Student: The target is methylmalonyl-CoA mutase from Candidatus Poseidoniales: MKENNEFKRSLRVLLAKPGLDGHDRGIKIVARALRDSGAEVIYLGLRSSIDAIVSAAVEEDVDVLGLGFHSGGHLWLVRDVVLSFEQMGVSQIPLAIGGTIPVNEEEQLRQAGVAKVFPVGSKIDDIVKGFFCLGGSGER

The starting antibody Fv, numbered sequentially along each chain, is: VH: EVQLQQSGAELARPGASVKLSCKASGYSSTIRYMQWVKQRPGQGLEWIGAINIRRGTARYIQNFKGKATLTADKSSSTAYMQLSSLASEDSAVYYCARFAPYNSGYGKEYWGQGTSVTVSS VL: DIVMTQSPASLSMAIGEKVTIRCITSTDILEYLNWYQQKPGEPPKLLISEATRLEPGVPSRFSSSGYGTDFVFTIENMLSEDVADYYCLQLLDTPRTFGGGTKLEIK

In silico complex, binder last:
């Protein structure tokens, strides 16, 4: 049995699909892959409000917040997430977004506060590595 | 704007210990991880480790386990690095930093000005 | 630990020439590579993140390409203010590891 460093914590991730987007298959696959790689994953499900997402991420002390988009509206929702963190007066948690993201909007999303964009077609294993990188615990 | 302000230069004897500080000011609540980097005179950059300021948990490259100890004071947004059993090879400039993209939100990378440590007999 | 092999260790170029610096990694790091410039007495300055993303305010004569294990940093039309040391850094895994550096001088 490999002894765990008792001062290391598993990567904790919150995943959600905000807004009116009803598509959840991809984000559930990501959730499973992250769990299989040793992360603790909190999945809030579909259509959670921005305030609920941010409050949960803060209350659960997550390392990374992941948002999935399929039907657009992602830039406005990201801006609302950032504003919600500011209104709570707490550190913004690294934000990753995935789904149908136009290439020409990636820089706008980065400037709005997104740490990483995972467009459609990203390999699941690469998405997992990205989350561990964002959380500062890339060690397996 | 976030600024990382490091403590002043240190002059120490072999075998002593020093404790360096790195205080985040400005919009400092956005710093979750603080990185530490060593640079000996005329040499390259060497990553030492990182600390999660909120949790106080740290990671180190193998060469610095037992040499460096990272701690943090969440209430003052200050990270610390203690160097123990100082030897001449520990004479260097030590930087603290927030690397992109780990500390998202505003997406910027920040470096302290560096602290010079000189170990002399 | 991921080994970063940066070449060349030093480079002497004339004003206006093209500078090329290479960073080879021991394992696939995807796009998780940064490029830094460091001038004497200063901390490193981030120029390029995620292998190809030019940071705001960095002149367009700087660029980088690559993915996986082979990365190339380029300065088009070198200027005197480009004299510095340059480093790559991988951020995929801990421990973080720097390349050995490249000292760039005017010929």
């Amino acid at each position: 049995m490999k002894e765990n460093n008792e001062f290391k914590r598993s990567l904790r991730v919150l995943l959600a699909k905000p807004g009116l987007d009803g598509h959840d298959r991809g984000i559930k696959i990501v959730a499973r892959a992250l769990r299989d790689s040793g992360a603790e994953v909190i999945y809030l499900g579909l259509r959670s409000s921005i305030d609920a997402i941010v409050s949960a991420a803060v209350e659960e002390d997550v390392d990374v917040l992941g948002l999935g988009f399929h039907s657009g509206g992602h830039l406005w929702l990201v801006r609302d997430v950032v504003l919600s963190f500011e209104q709570m007066g707490v550190s913004q948690i690294p934000l990753a977004i995935g789904g149908t993201i136009p290439v020409n909007e990636e820089e706008q999303l980065r400037q709005a506060g997104v740490a990483k964009v995972f467009p459609v077609g990203s390999k699941i294993d690469d998405i997992v590595k990205g989350f561990f990188c964002l959380g500062g615990s890339g060690e397996r | 704007e976030v600024q990382l302000q490091q403590s002043g230069a240190e002059l120490a004897r072999p075998g002593a210990s020093v404790k360096l500080s790195c205080k985040a000011s400005g919009y400092s609540s956005t710093i979750r991880y603080m990185q530490w980097v060593k640079q000996r005179p005329g040499q390259g950059l060497e990553w030492i480790g990182a600390i999660n300021i909120r949790r106080g948990t740290a990671r180190y490259i193998q060469n610095f386990k037992g040499k460096a100890t990272l701690t943090a004071d969440k209430s003052s947004s200050t990270a610390y690095m203690q160097l123990s059993s100082l030897a001449s090879e520990d004479s260097a400039v030590y930087y603290c930093a927030r690397f992109a993209p780990y500390n998202s939100g505003y997406g910027k990378e920040y470096w302290g000005q560096g602290t010079s440590v000189t170990v002399s007999s | 630990d991921i080994v970063m092999t940066q070449s060349p260790a030093s480079l002497s170029m004339a004003i206006g020439e093209k500078v090329t610096i290479r960073c080879i990694t021991s394992t696939d790091i995807l796009e998780y590579l940064n490029w830094y410039q460091q001038k004497p007495g200063e901390p490193p300055k981030l120029l390029i993140s995620e292998a190809t993303r030019l940071e705001p305010g960095v002149p367009s004569r700087f660029s980088s390409s690559g993915y996986g294990t082979d990365f190339v940093f380029t300065i088009e039309n070198m200027l005197s203010e480009d004299v510095a040391d340059y480093y790559c850094l991988q951020l995929l895994d801990t421990p973080r590891t720097f390349g050995g550096g490249t000292k760039l001088e005017i010929k």

Tutor: Every structure and binding effect we discuss is computed rather than measured.

Student: Round one makes VH Y33->T, Y102->F and G105->D, plus VL D93->S. On the target, Y33 hydrogen-bonds to the G135 backbone and rests on G136, Y102 lies against C133 and L134, G105 grazes G113, and D93 meets G138. What happens?

Tutor: A large predicted loss, with no reliable placement of the antibody. Threonine may be too short for tyrosine's hydrogen bond, but any of the replacements could contribute.

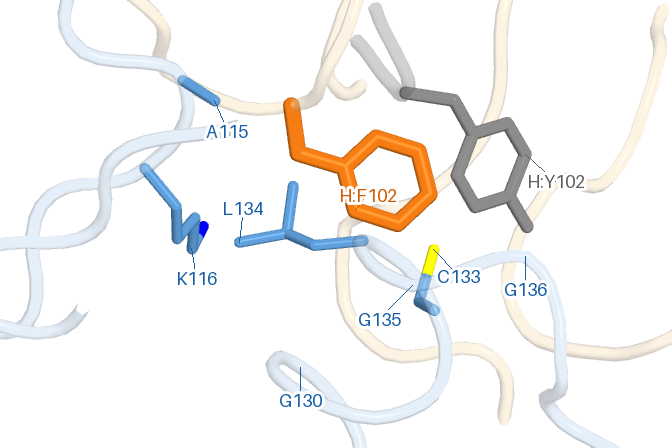
VH Y102->F near target C133 and L134, with the old side chain gray, the new one orange and target residues blue. The close-ups each come from a single predicted structure, whose polar contacts are dashed; some don't hold up in repeat predictions, and the text doesn't count them.

Student: Next come VH R32->L and R59->T with VL L30->Y and E50->D. The arginines skim the target around D63 and G136, respectively. L30 leans on target D126 and K129, and E50 forms salt bridges with target R110 and K116.

Tutor: This is predicted to impair binding greatly, and the pose becomes uncertain. Aspartate keeps the charge but may lack the reach, though its effect isn't isolated.

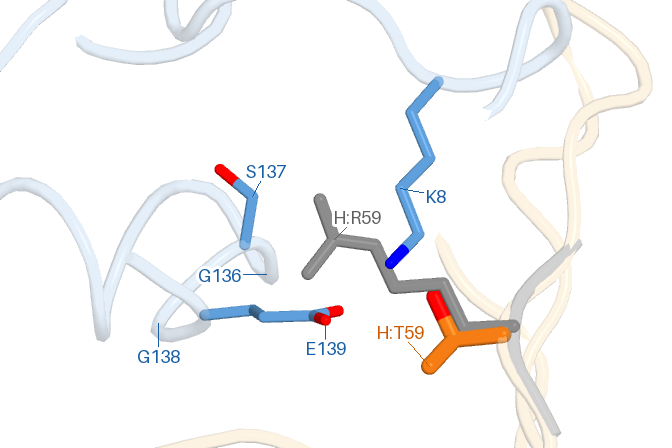
VH R59->T beside target G136 to E139.

Student: What about VL L92->F alone? The leucine just brushes target K129, C133 and G138.

Tutor: That is a predicted loss, with no dependable pose. Perhaps a rigid ring fits poorly where the smaller leucine sits.

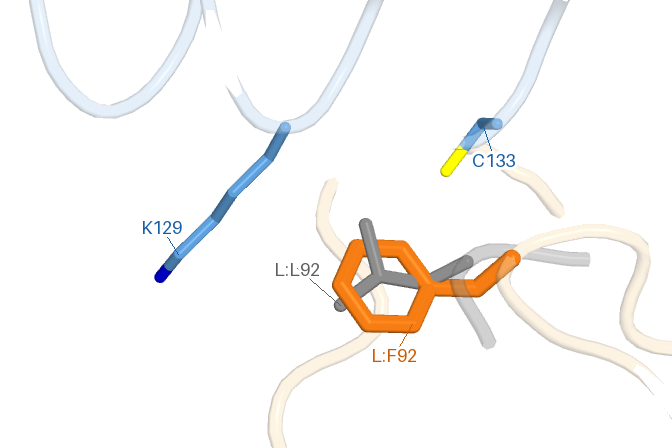
VL L92->F near target K129 and C133.

Student: Round four combines VH S29->E and R55->S with VL Y32->Q and E50->T. S29 grazes target S91, R55 pairs with target D61 and D63, Y32 covers target C133, and E50 has its two salt bridges.

Tutor: The predicted loss is large, and no convincing complex emerges. Removing charge pairs from both chains at once is a plausible cause.

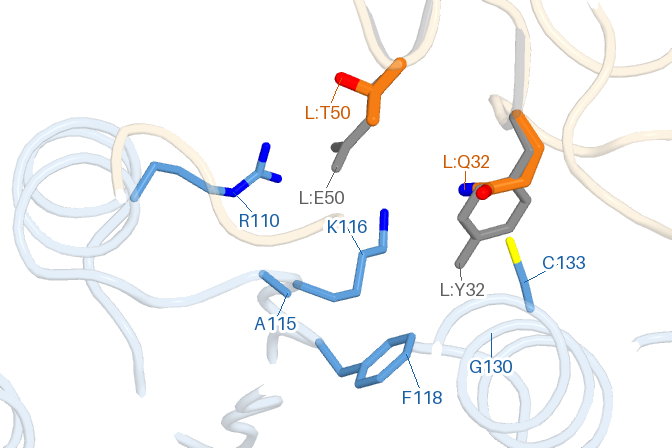
VL Y32->Q and E50->T near target R110, K116 and C133.

Student: And VH T30->H, Y33->T and Y106->K with VL E50->Y? T30 and Y106 lightly touch target S91 and E86, respectively, while Y33 holds the target's G135 backbone and E50 its R110 and K116.

Tutor: The set is predicted to impair binding severely. There is no trustworthy pose to inspect, but the missing hydrogen bond and salt bridges could explain it.

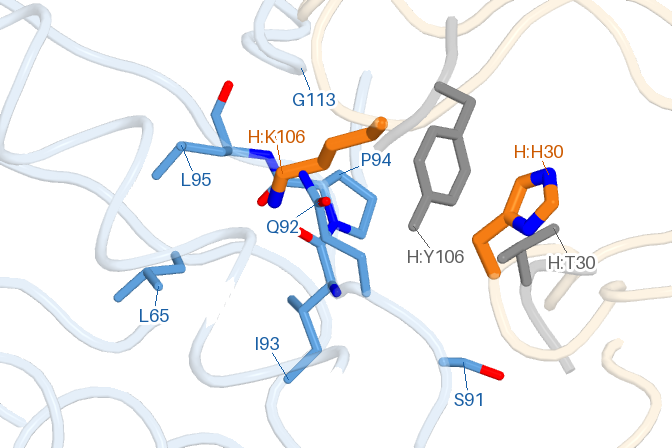
VH Y106->K and T30->H near target S91, P94 and G113.

Student: Round six is VH N103->H, where the asparagine has no lasting target contact.

Tutor: Predicted binding is essentially unchanged. Histidine grazes target R110 and VL T94 meets target G138, while VH Y102 leaves target C133. These small changes may cancel.

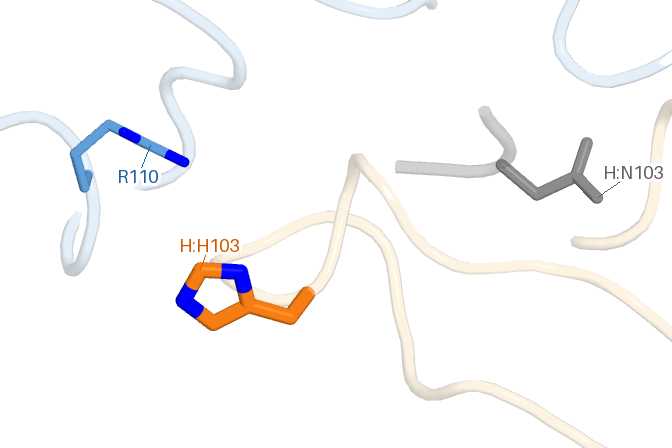
VH N103->H near target R110.

Student: How about VH S29->Y and G105->D with VL E50->R and L91->I? S29, G105 and L91 skim target S91, G113 and C133, respectively, and E50 bridges target R110 and K116.

Tutor: They bring a large predicted loss and an unresolved pose. Arginine would face two positive target residues, so repulsion is a likely contributor. The starting design remains the current lead.

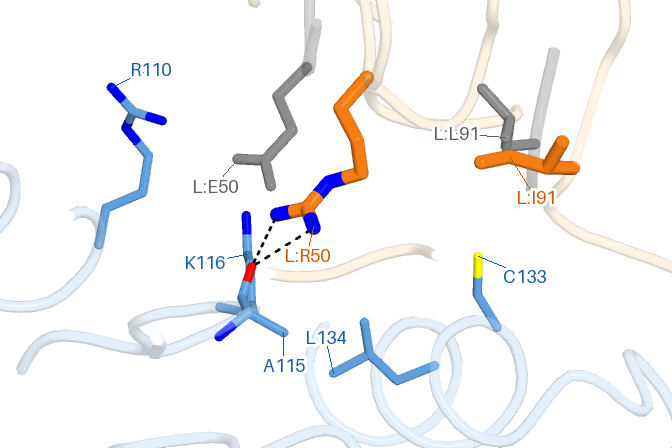
VL E50->R and L91->I near target R110, K116 and C133.

Student: Round eight is VH Y102->W, at the ring lying against target C133 and L134.

Tutor: It is predicted to improve binding and becomes the current lead. Tryptophan keeps L134 but gives up C133. Its broader ring may suit this hydrophobic spot, although the contacts alone don't explain the gain.

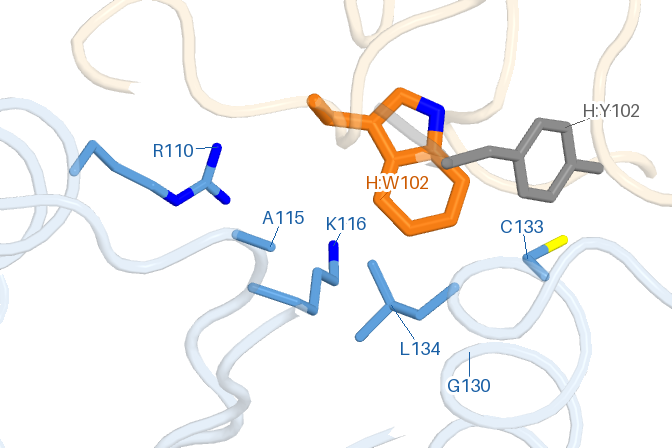
VH Y102->W near target C133 and L134.

Student: What of VH S29->Y alone? In the current lead, the serine's backbone hydrogen-bonds to target S91.

Tutor: The prediction hardly moves, so we keep serine. Tyrosine rests against S91 instead, apparently an even trade.

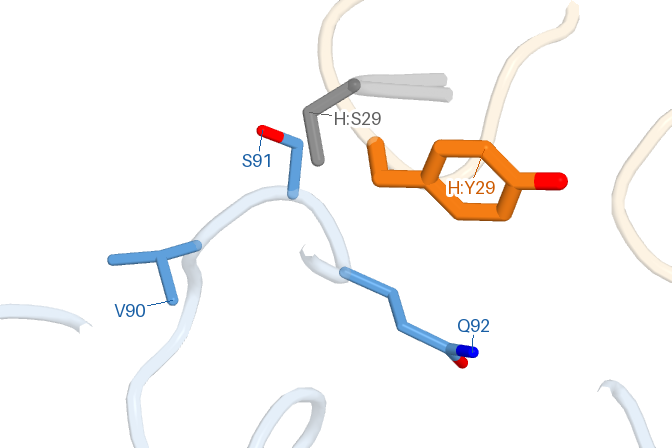
VH S29->Y beside target S91.

Student: Round ten makes VH S29->F, Y33->W, W102->Y and N103->H. On the target, S29 bonds to S91, Y33 now rests on G135 and G136, W102 sits on L134, and N103 grazes R110.

Tutor: Together they are predicted to impair binding. The pose shifts: VH W33 bonds to the target's G136 backbone and reaches S137 and E139, while VH Y102 and H103 meet target A115 and R110. However, VH F29 has no stable contact, VH R32 leaves target P94, and position 102 loses target L134. Those departures may outweigh the additions.

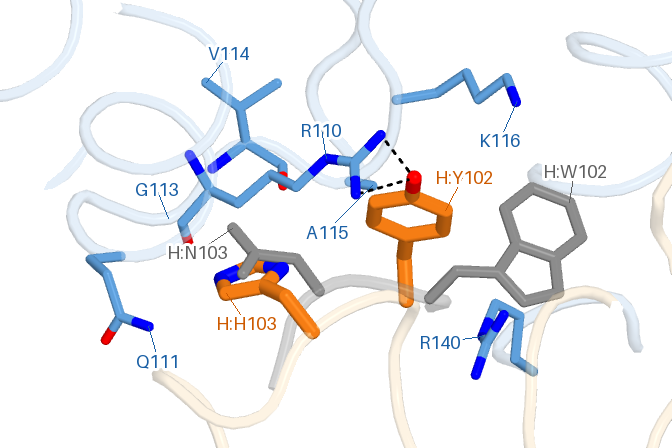
VH W102->Y and N103->H near target R110 and A115.

Student: Then VH Y33->H, P101->R and G105->P with VL R96->Y? Y33 lies on target G135 and G136. The others touch the target only faintly: P101 at A115 and L134, G105 at R110 and Q111, and R96 at C133 and G136.

Tutor: This large predicted gain makes it the current lead. In a shifted pose, VH R101 presses on target L134 and VH P105 on target Q111, while VH H33 and VL Y96 only brush target G135 and G136. VH N103 gains a backbone hydrogen bond to target R110, and VL R53 a salt bridge with target E106. VH R32, R55 and T57 lose contact with target P94, R9 and F7, respectively. Arginine's reach and proline's stiffness may seat CDR-H3 better, but the credit belongs to the group.

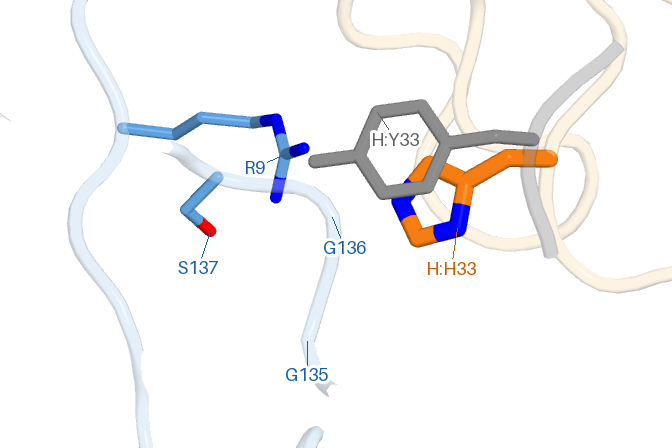
VH Y33->H near target G135 and G136.

Student: Round twelve has VH S29->Y, W102->Y and S104->G with VL T94->E. On the target, S29 bonds to S91, W102 now spans P94, A115 and L134, S104 skims R110 and V114, and T94 grazes G138.

Tutor: The combination is predicted to improve binding and takes over as the current lead. The pose moves again, and VL E94 forms a salt bridge with target R9. VH Y102 keeps target A115 and L134, VH Y29 brushes target G89, and VH G104 has no persistent contact. VH R32 pairs with target D61, and VH H33 and R101 bond to the target backbone at G135 and C133, though VL Y32 leaves target G130. The new polar links probably help, but no replacement is isolated.

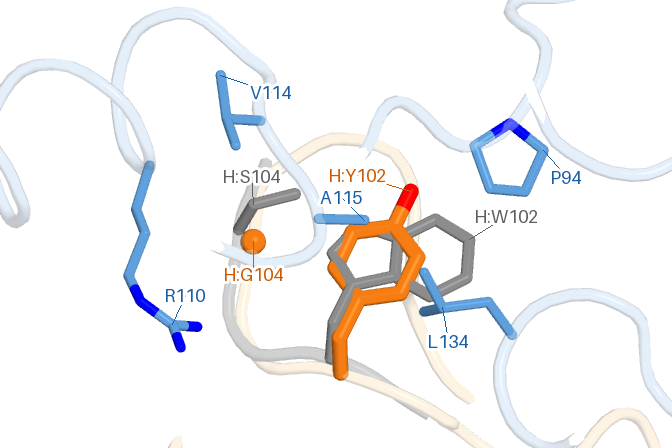
VH W102->Y and S104->G near target R110, A115 and L134.

Student: What about VH R59->S? The arginine bonds to the target's G136 backbone and lies against target R9, a like charge.

Tutor: It is predicted to be about neutral, so arginine stays. Serine meets target G138 and VL Y32 gains contacts with target K116 and G130, while VH R101 loses target G136. Relief from repulsion may offset the lost hydrogen bond.

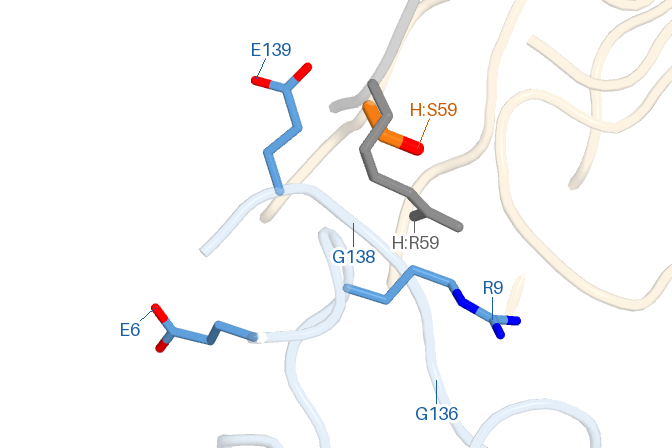
VH R59->S near target R9, G136 and G138.

Student: And VH Y106->W, where tyrosine nestles against target V82, Q92 and G113?

Tutor: That gives a predicted loss. Tryptophan retains Q92 and G113 but misses V82, suggesting that the larger ring fits less well.

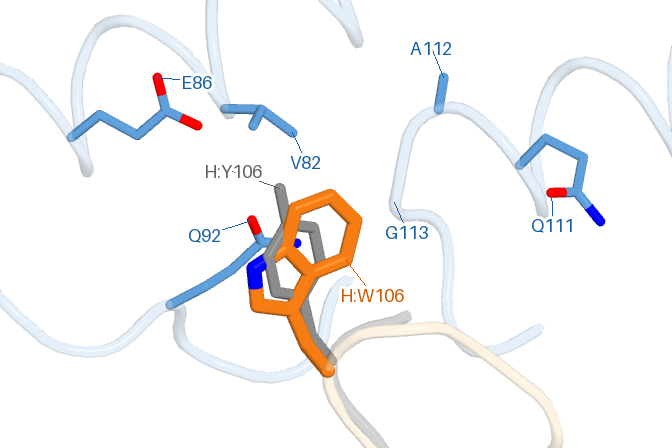
VH Y106->W near target V82, Q92 and G113.

Student: Round fifteen makes VH R59->G and R101->Y with VL E31->G and L91->S. R59 bonds to target G136, R101 bonds to target C133 and covers L134 and G136, E31 pairs with target K116, and L91 grazes target C133.

Tutor: The predicted loss is large, leaving no credible pose. Stripping out two hydrogen bonds and a salt bridge together may be responsible.

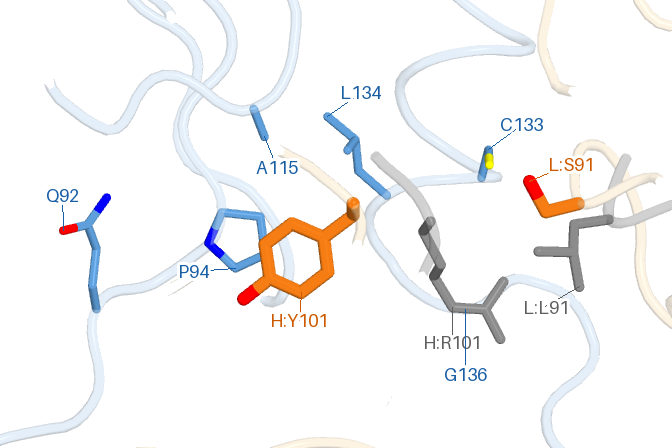
VH R101->Y and VL L91->S near target C133, L134 and G136.

Student: Which design comes out best?

Tutor: The one from round twelve, a large predicted gain over the start, with a confidently modelled interface. It carries VH S29->Y, Y33->H, P101->R, S104->G and G105->P, plus VL T94->E and R96->Y: VH: EVQLQQSGAELARPGASVKLSCKASGYSYTIRHMQWVKQRPGQGLEWIGAINIRRGTARYIQNFKGKATLTADKSSSTAYMQLSSLASEDSAVYYCARFARYNGPYGKEYWGQGTSVTVSS VL: DIVMTQSPASLSMAIGEKVTIRCITSTDILEYLNWYQQKPGEPPKLLISEATRLEPGVPSRFSSSGYGTDFVFTIENMLSEDVADYYCLQLLDEPYTFGGGTKLEIK

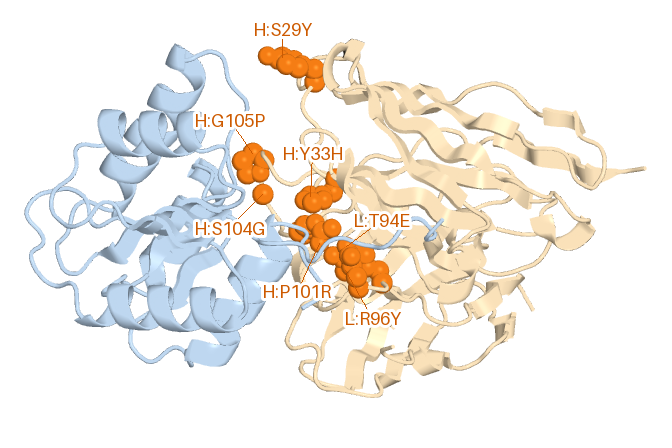
The final complex, with the target pale blue, the binder pale orange and side chains that differ from the start as orange spheres.

Student: So what does this target want from a binder?

Tutor: The predictions favor matched charges: VH R32, R54 and R55 at the target's acidic D61 and D63, VL E31 and E50 at its basic K116 and R110, and VL D93 and E94 at its R140 and R9. The target backbone at C133 and G135 takes hydrogen bonds from VH H33 and R101. Target L134 suits an aromatic ring at VH 102, with tryptophan preferred in the starting context and tyrosine present in the best design. Proline at VH 105 fits against target Q111, while VH 29 and 59 tolerate some change.

The predictions argue against phenylalanine at VL 92 and tryptophan at VH 106. They also favor keeping VL E50, since every variant lacking it shows a large predicted loss, though always alongside other replacements.